# Mutations in a nanobody designed against an Hsp20/alpha crystallin family protein

The target was an Hsp20/alpha crystallin family protein from a Hydrogenedentes bacterium.

Target sequence: MTACAPQVATRYLIPRVNVVDEAERVVIEAELPGVAKADLSLEVKDGELTLVGKRANATREGHYIMRERAFADYRRVFALSNAIDPTRIEAEMKDGLLTVTLHKTDRVKPRKINVN

Starting nanobody, numbered sequentially rather than by an antibody scheme: QVQLQESGGGLVQPGGSLRLSCAASGSTSSINTMGWYRQAPGKQRELVAAIIRDGMELYADSVKGRFTISRDNAKNTVYLQMNSLKPEDTAVYYCTAWDARTNEKYWGQGTQVTVSS

This is the structural model for those sequences.
Amino acid sequence: MTACAPQVATRYLIPRVNVVDEAERVVIEAELPGVAKADLSLEVKDGELTLVGKRANATREGHYIMRERAFADYRRVFALSNAIDPTRIEAEMKDGLLTVTLHKTDRVKPRKINVN
Amino acid sequence: QVQLQESGGGLVQPGGSLRLSCAASGSTSSINTMGWYRQAPGKQRELVAAIIRDGMELYADSVKGRFTISRDNAKNTVYLQMNSLKPEDTAVYYCTAWDARTNEKYWGQGTQVTVSS
């Protein structure tokens, strides 16, 4: 019996996200169950932020009879406006939820106008 | 209120390596993300790499795999290890530090990196 090698095709899960656009910041909440902080990767290219989360793979002795959750890493791409300074970034990973806060630059903040 | 002191720039041949350092001093308790930008003559300043206080790293696509950012939180110092340097990496490299409490961003004076034969 010739065992077929698994097809080597990179598949990504798309994490569920909320994006909240606030006056001075953008908050991204991404669900990344099974991803440790050390396995997160962030990359910026051409005004896009790419999030990759590598999942831990557990080896099991049995054979799956049902598997709804694929073995795959997470990947999601976010377009960044020119209002976003990618180095004004905070991030927190807790309980499989990644919260990324991207603070806006001064270029887009309203100018203060005094009326007297 | 925060001063940044860069070091480690210079002239290097293509394929060579340099290590940049940047030490922050002053009121540093609220400094979160530190990082590096660069600007070549006639071009816009661009992000190179950044590192969040908790250790998450952010890279520009053009340097990923060649550059490595790190930080020593006890010394408030960020490092940029630049390997496999190319002529297009020639630029002034600026250290940055972001105070998350005040939303102030601080800049160093820059250090020249020149990659040429």

All structures, and every shift in binding described here, were computational predictions that no measurement confirmed.

## p.Asn32Tyr/p.Ile52Leu

With p.Asn32Tyr/p.Ile52Leu, the modelled interface improved, and this variant became the current lead. In CDR1, Asn32 had only grazed target Ile89 and Glu90, whereas the larger tyrosine lay against both and hydrogen-bonded to the target's Ala91 backbone. In CDR2, Leu52 covered the same three residues as isoleucine had.

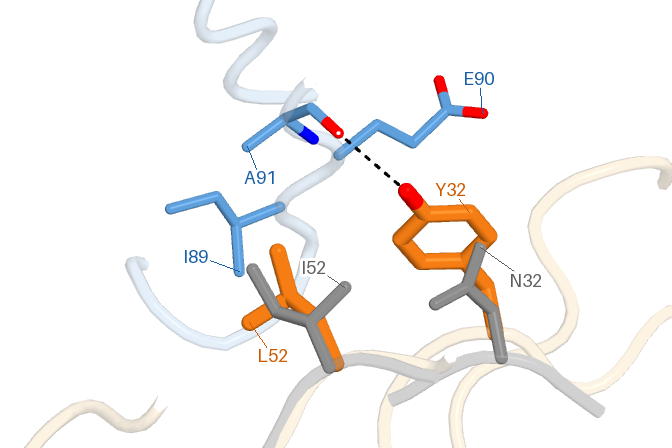
Mutations p.Asn32Tyr/p.Ile52Leu beside target Ile89, Glu90 and Ala91, with old side chains gray, new ones orange and target residues blue. Dashes in these pictures mark polar contacts in a single prediction; the text goes by what most predictions agree on, which may be fewer bonds.

## p.Tyr32Lys/p.Leu52His/p.Ala100Gly

The modelled interface deteriorated sharply with p.Tyr32Lys/p.Leu52His/p.Ala100Gly, and no reliable pose emerged. All three original side chains had rested on the target's Ile89–Ala91 strand, so exchanging them for charged, polar or absent ones probably removed too much nonpolar contact.

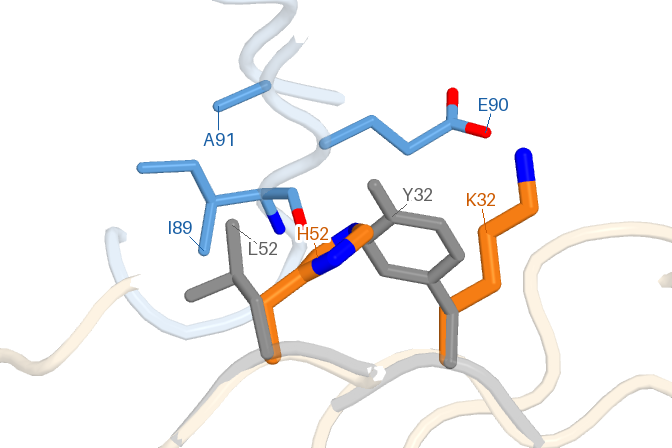
Mutations p.Tyr32Lys/p.Leu52His, superimposed on the earlier pose, near target Ile89, Glu90 and Ala91.

## p.Thr33Val/p.Ala100Arg

The variant p.Thr33Val/p.Ala100Arg improved the modelled interface and took over as the current lead. Val33 traded threonine's hydrogen bond to the target's Ile89 backbone for packing against target Thr87 and Ile89. In CDR3, Arg100 added a salt bridge to target Glu90, which alanine had merely touched. Either mutation could have contributed.

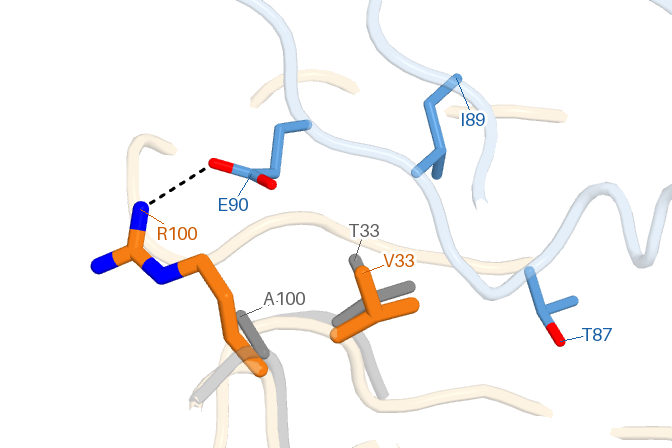
Mutations p.Thr33Val/p.Ala100Arg with target Thr87, Ile89 and Glu90.

## p.Leu52Ile/p.Asn103Ser

Under p.Leu52Ile/p.Asn103Ser, the modelled interface deteriorated. Ile52 made only glancing contact where leucine had sat firmly on target Ile89–Ala91. In CDR3, the shorter Ser103 lost asparagine's hydrogen bonds to target Arg88 and the backbone of target Lys104.

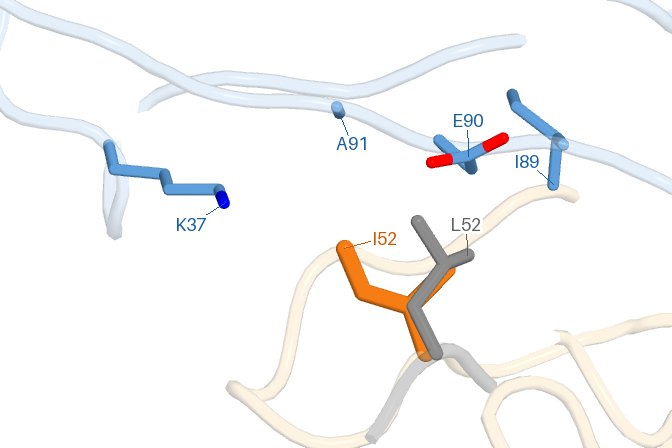
Mutation p.Leu52Ile with target Lys37, Ile89, Glu90 and Ala91.

## p.Asp54Leu/p.Met56Ser/p.Lys105Glu

A large deterioration of the modelled interface followed p.Asp54Leu/p.Met56Ser/p.Lys105Glu. The nanobody adopted a different pose, with CDR2 near target Arg16 and Glu31. Salt bridges from Asp54 to target Lys37 and from Lys105 to target Asp85 disappeared, as did Met56's packing. In the old pose, Glu105 would presumably have repelled that target aspartate.

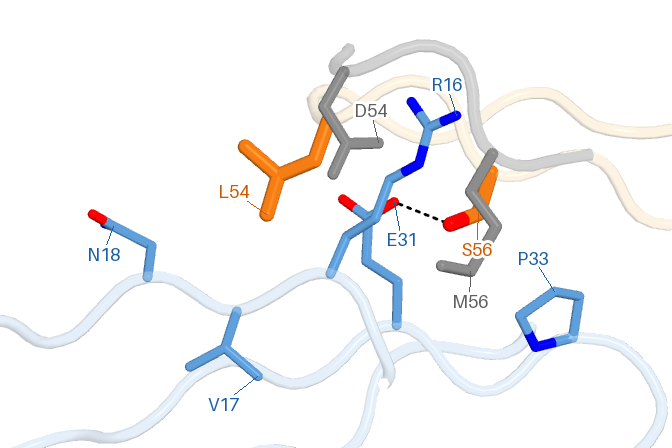
Mutations p.Asp54Leu/p.Met56Ser near target Arg16, Val17, Asn18, Glu31 and Pro33, with the old binder superimposed on the new pose.

## p.Leu52Thr/p.Arg100Ala

The pair p.Leu52Thr/p.Arg100Ala made the modelled interface deteriorate greatly, leaving no dependable pose. Alanine could not form Arg100's salt bridge to target Glu90, but earlier leads had docked with Ala100. Suspicion therefore fell on Thr52, probably too small and polar to cover target Ile89–Ala91.

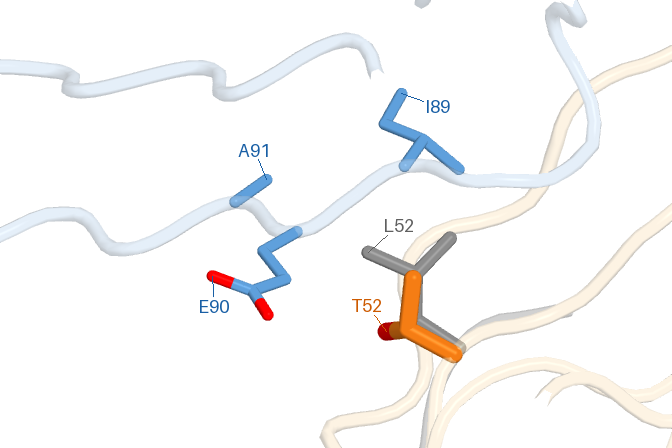
Mutation p.Leu52Thr with target Ile89, Glu90 and Ala91.

## p.Arg53Lys/p.Met56Ile/p.Leu58Val

The modelled interface was essentially unchanged by p.Arg53Lys/p.Met56Ile/p.Leu58Val, and the current lead was kept. Neither residue at position 53 engaged the target steadily. Ile56 retained methionine's contacts and added target Leu40, while the smaller Val58 kept target Leu42 but lost Glu43, Val44 and Pro86.

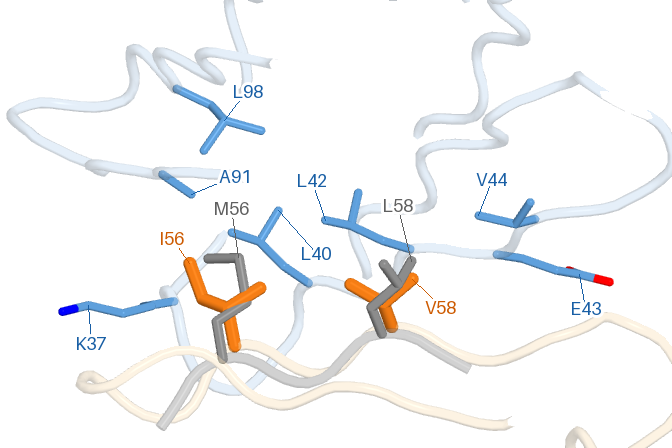
Mutations p.Met56Ile/p.Leu58Val among target Lys37, Leu40, Leu42, Glu43, Val44, Ala91 and Leu98.

## p.Asp54Arg/p.Trp98Tyr

With p.Asp54Arg/p.Trp98Tyr, the modelled interface deteriorated severely and could not be placed with confidence. Arg54 would have faced a like charge in target Lys37, aspartate's former partner. In CDR3, tyrosine offered a smaller ring than Trp98, which had spanned target Arg88, Ile89, Glu90 and His103.

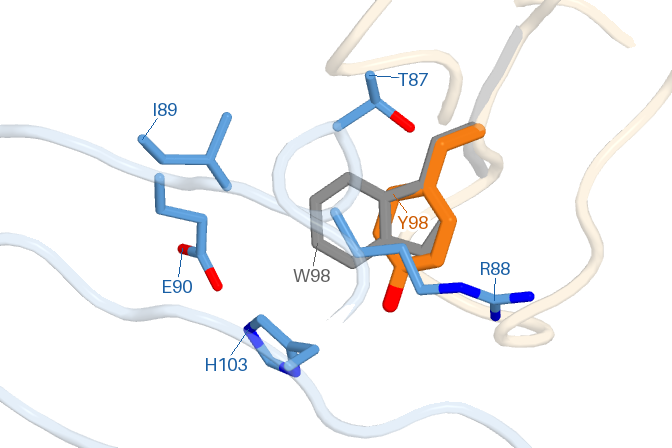
Mutation p.Trp98Tyr, superimposed on the earlier pose, near target Thr87–Glu90 and His103.

## p.Ala50Thr/p.Asp54Glu

Introducing p.Ala50Thr/p.Asp54Glu caused the modelled interface to deteriorate. Glu54 preserved the salt bridge to target Lys37, and Thr50, where alanine had made little contact, hydrogen-bonded to the target's Pro86 backbone. However, framework Tyr37 lost its bond to target Asp85 and Val33 left target Ile89, suggesting that the added bulk disturbed neighboring contacts.

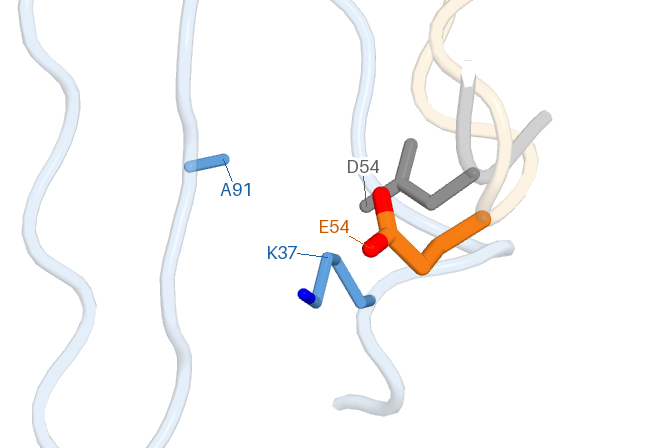
Mutation p.Asp54Glu with target Lys37 and Ala91.

## p.Tyr59Leu/p.Tyr106Ser

The variant p.Tyr59Leu/p.Tyr106Ser left the modelled interface about level and was not retained. Position 59 in CDR2 bonded backbone to backbone with target Leu42 and Val44, which leucine did just as tyrosine had. Position 106 in CDR3 had no consistent target contact in either form.

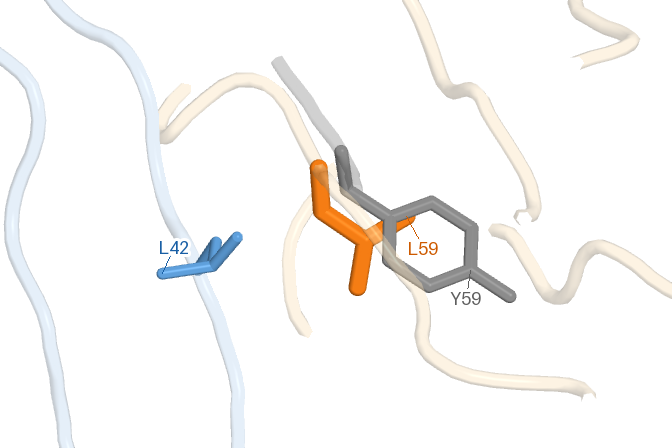
Mutation p.Tyr59Leu beside target Leu42.

## p.Asn103Tyr/p.Lys105Arg

The modelled interface deteriorated with p.Asn103Tyr/p.Lys105Arg. Arg105 reproduced lysine's salt bridge to target Asp85 and hydrogen bond to target Thr87. The likelier cause was Tyr103, whose ring leaned on target His103 in place of asparagine's hydrogen bonds to target Arg88 and Lys104.

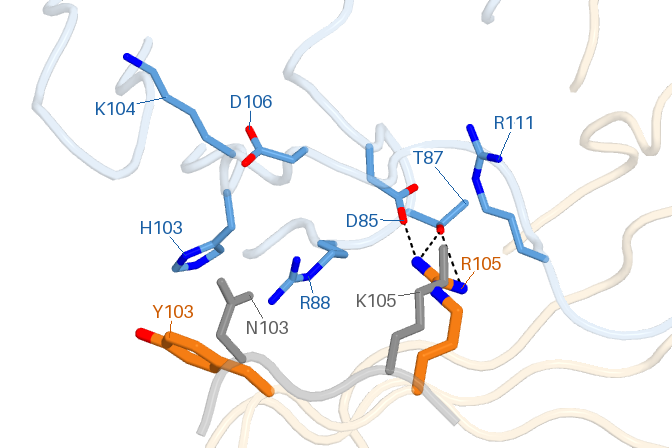
Mutations p.Asn103Tyr/p.Lys105Arg with target Asp85, Thr87, Arg88, His103, Lys104, Asp106 and Arg111.

## p.Arg53Lys/p.Asp54Asn/p.Tyr59Phe

The combination p.Arg53Lys/p.Asp54Asn/p.Tyr59Phe improved the modelled interface and became the current lead. Asn54 gave up the salt bridge but bonded to target Lys37 through its own backbone, and its amide, a hydrogen-bond donor unlike aspartate, reached the target's Ala91 backbone. Lys53 still lacked a steady contact and Phe59 kept the backbone pairing, making Asn54 the plausible, though not isolated, contributor.

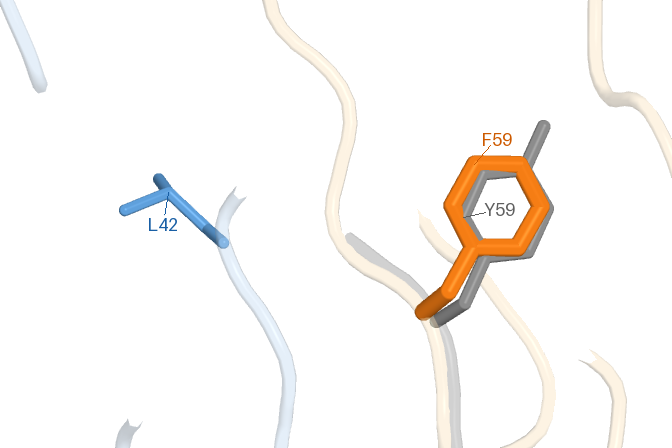
Mutation p.Tyr59Phe beside target Leu42.

## p.Val33Thr/p.Leu52Ile

After the reversions p.Val33Thr/p.Leu52Ile, the modelled interface deteriorated. Thr33 regained its hydrogen bond to the target's Ile89 backbone but lost valine's packing. Ile52 touched the same residues as leucine, while Tyr32 slipped off target Ile89. This patch apparently favored nonpolar coverage over an additional polar bond.

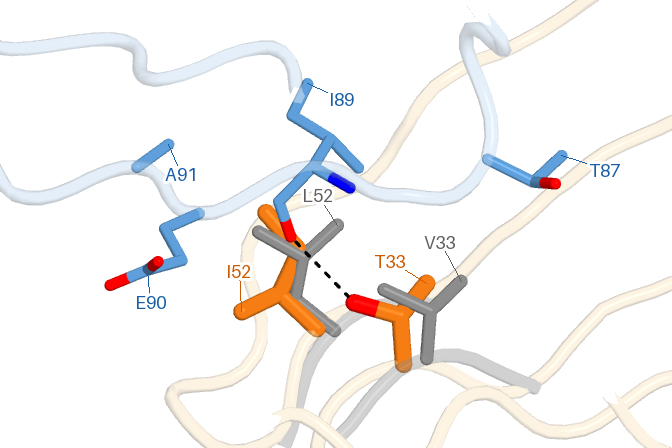
Mutations p.Val33Thr/p.Leu52Ile with target Thr87, Ile89, Glu90 and Ala91.

## p.Leu52Met/p.Asn54Gln/p.Asn103His

For p.Leu52Met/p.Asn54Gln/p.Asn103His, the deterioration of the modelled interface was large. Met52 maintained leucine's contacts, but the longer Gln54 lost the bond to target Ala91. The new histidine rested on target His103 without asparagine's hydrogen bonds, and Trp98 lost contact with target Ile89.

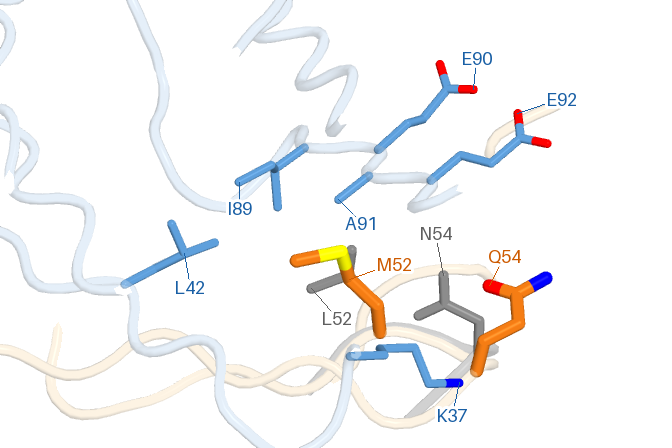
Mutations p.Leu52Met/p.Asn54Gln with target Lys37, Leu42 and Ile89–Glu92.

## p.Leu52Met/p.Arg100Ile

Little changed in the modelled interface with p.Leu52Met/p.Arg100Ile, so the current lead stood. Met52 again covered target Ile89–Ala91, and Ile100 lay against target Glu90 without a salt bridge. That charge pair thus seemed dispensable here, and methionine alone seemed unlikely to explain the preceding result.

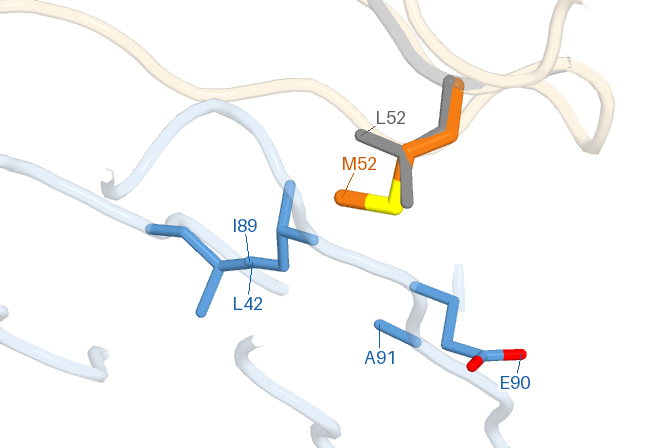
Mutation p.Leu52Met with target Leu42, Ile89, Glu90 and Ala91.

## p.Val33Leu/p.Trp98Asp/p.Arg100Tyr

The modelled interface deteriorated markedly under p.Val33Leu/p.Trp98Asp/p.Arg100Tyr, with no credible pose. Asp98 would have replaced a broad aromatic surface with a negative charge near target Glu90, just as Tyr100 removed the neighboring positive one. Leu33 may also have crowded target Thr87 and Ile89.

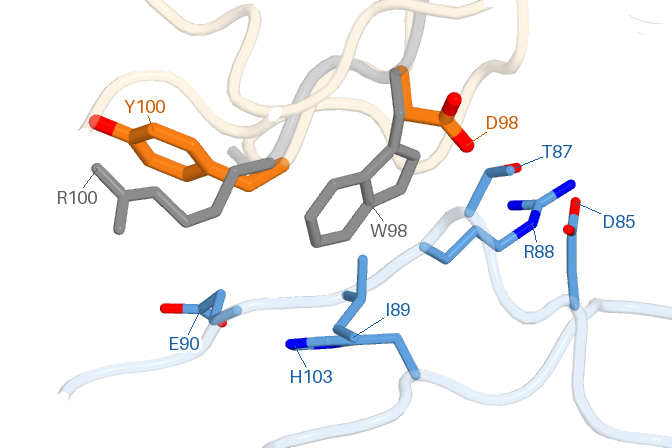
Mutations p.Trp98Asp/p.Arg100Tyr, superimposed on the earlier pose, near target Asp85, Thr87–Glu90 and His103.

## p.Leu52Met/p.Leu58Phe/p.Asn103His

Combining p.Leu52Met/p.Leu58Phe/p.Asn103His led the modelled interface to deteriorate steeply. Met52 kept leucine's contacts, but position 103 again lost its hydrogen bonds. Phe58 extended to target Thr87 and Ile89, perhaps at its neighbors' expense: framework Tyr37 lost its bond to target Thr87, and framework Leu47 left target Val44.

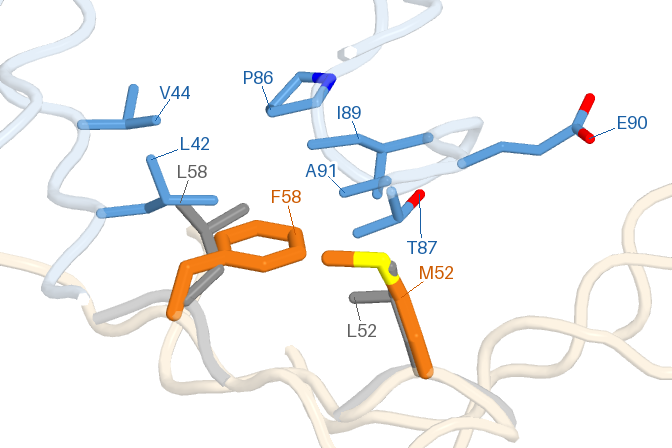
Mutations p.Leu52Met/p.Leu58Phe with target Leu42, Val44, Pro86, Thr87 and Ile89–Ala91.

## p.Leu58Val/p.Phe59Asn

With p.Leu58Val/p.Phe59Asn, the modelled interface held roughly steady, and the current lead remained. Val58 touched target Leu42 and Ile89, giving up leucine's reach to target Glu43, Val44 and Pro86. Asn59 preserved the backbone pairing, which again appeared indifferent to the side chain.

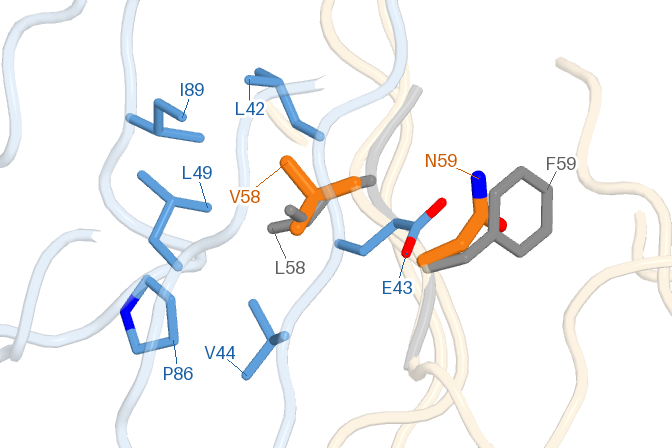
Mutations p.Leu58Val/p.Phe59Asn with target Leu42–Val44, Leu49, Pro86 and Ile89.

## The final design and the target's preferences

The best design carried p.Asn32Tyr/p.Thr33Val/p.Ile52Leu/p.Arg53Lys/p.Asp54Asn/p.Tyr59Phe/p.Ala100Arg. Its modelled interface was confidently predicted and greatly improved over the start.

Final sequence: QVQLQESGGGLVQPGGSLRLSCAASGSTSSIYVMGWYRQAPGKQRELVAAILKNGMELFADSVKGRFTISRDNAKNTVYLQMNSLKPEDTAVYYCTAWDRRTNEKYWGQGTQVTVSS

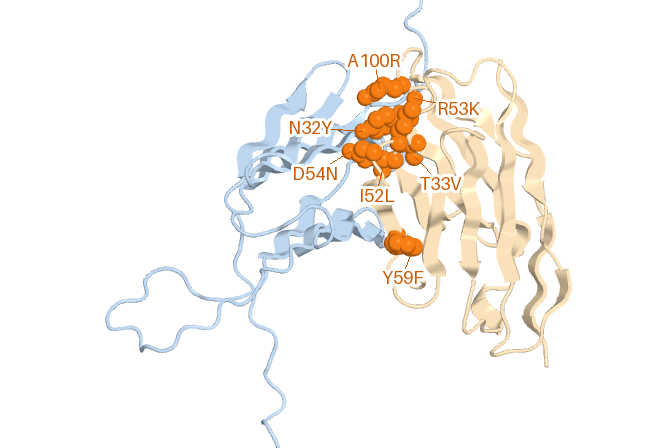
The final complex, with the target pale blue, the binder pale orange and side chains that differ from the start as orange spheres.

The predictions favored nonpolar coverage of the target's Thr87–Ala91 stretch by binder Tyr32, Val33, Trp98 and leucine, or possibly methionine, at position 52. Around this core they favored precise polar partners: binder Asn54 for target Lys37 and Ala91, Asn103 for target Arg88 and Lys104, and Tyr37 with a positive residue at 105 for target Asp85 and Thr87. Binder Arg100 complemented target Glu90, although isoleucine was tolerated.

Along the target's Leu40–Val44 strand, the models favored moderately sized hydrophobic residues at binder positions 56 and 58. Position 59 contributed through its backbone and accepted varied side chains, while framework Lys64 paired with target Glu43.

The predictions disfavored variants with polar residues at binder position 52, longer side chains at 54, a bulky ring at 58, an acid at 105, or any tested replacement of Trp98 or Asn103. Because mutations always came in combination, each of these preferences remained an inference.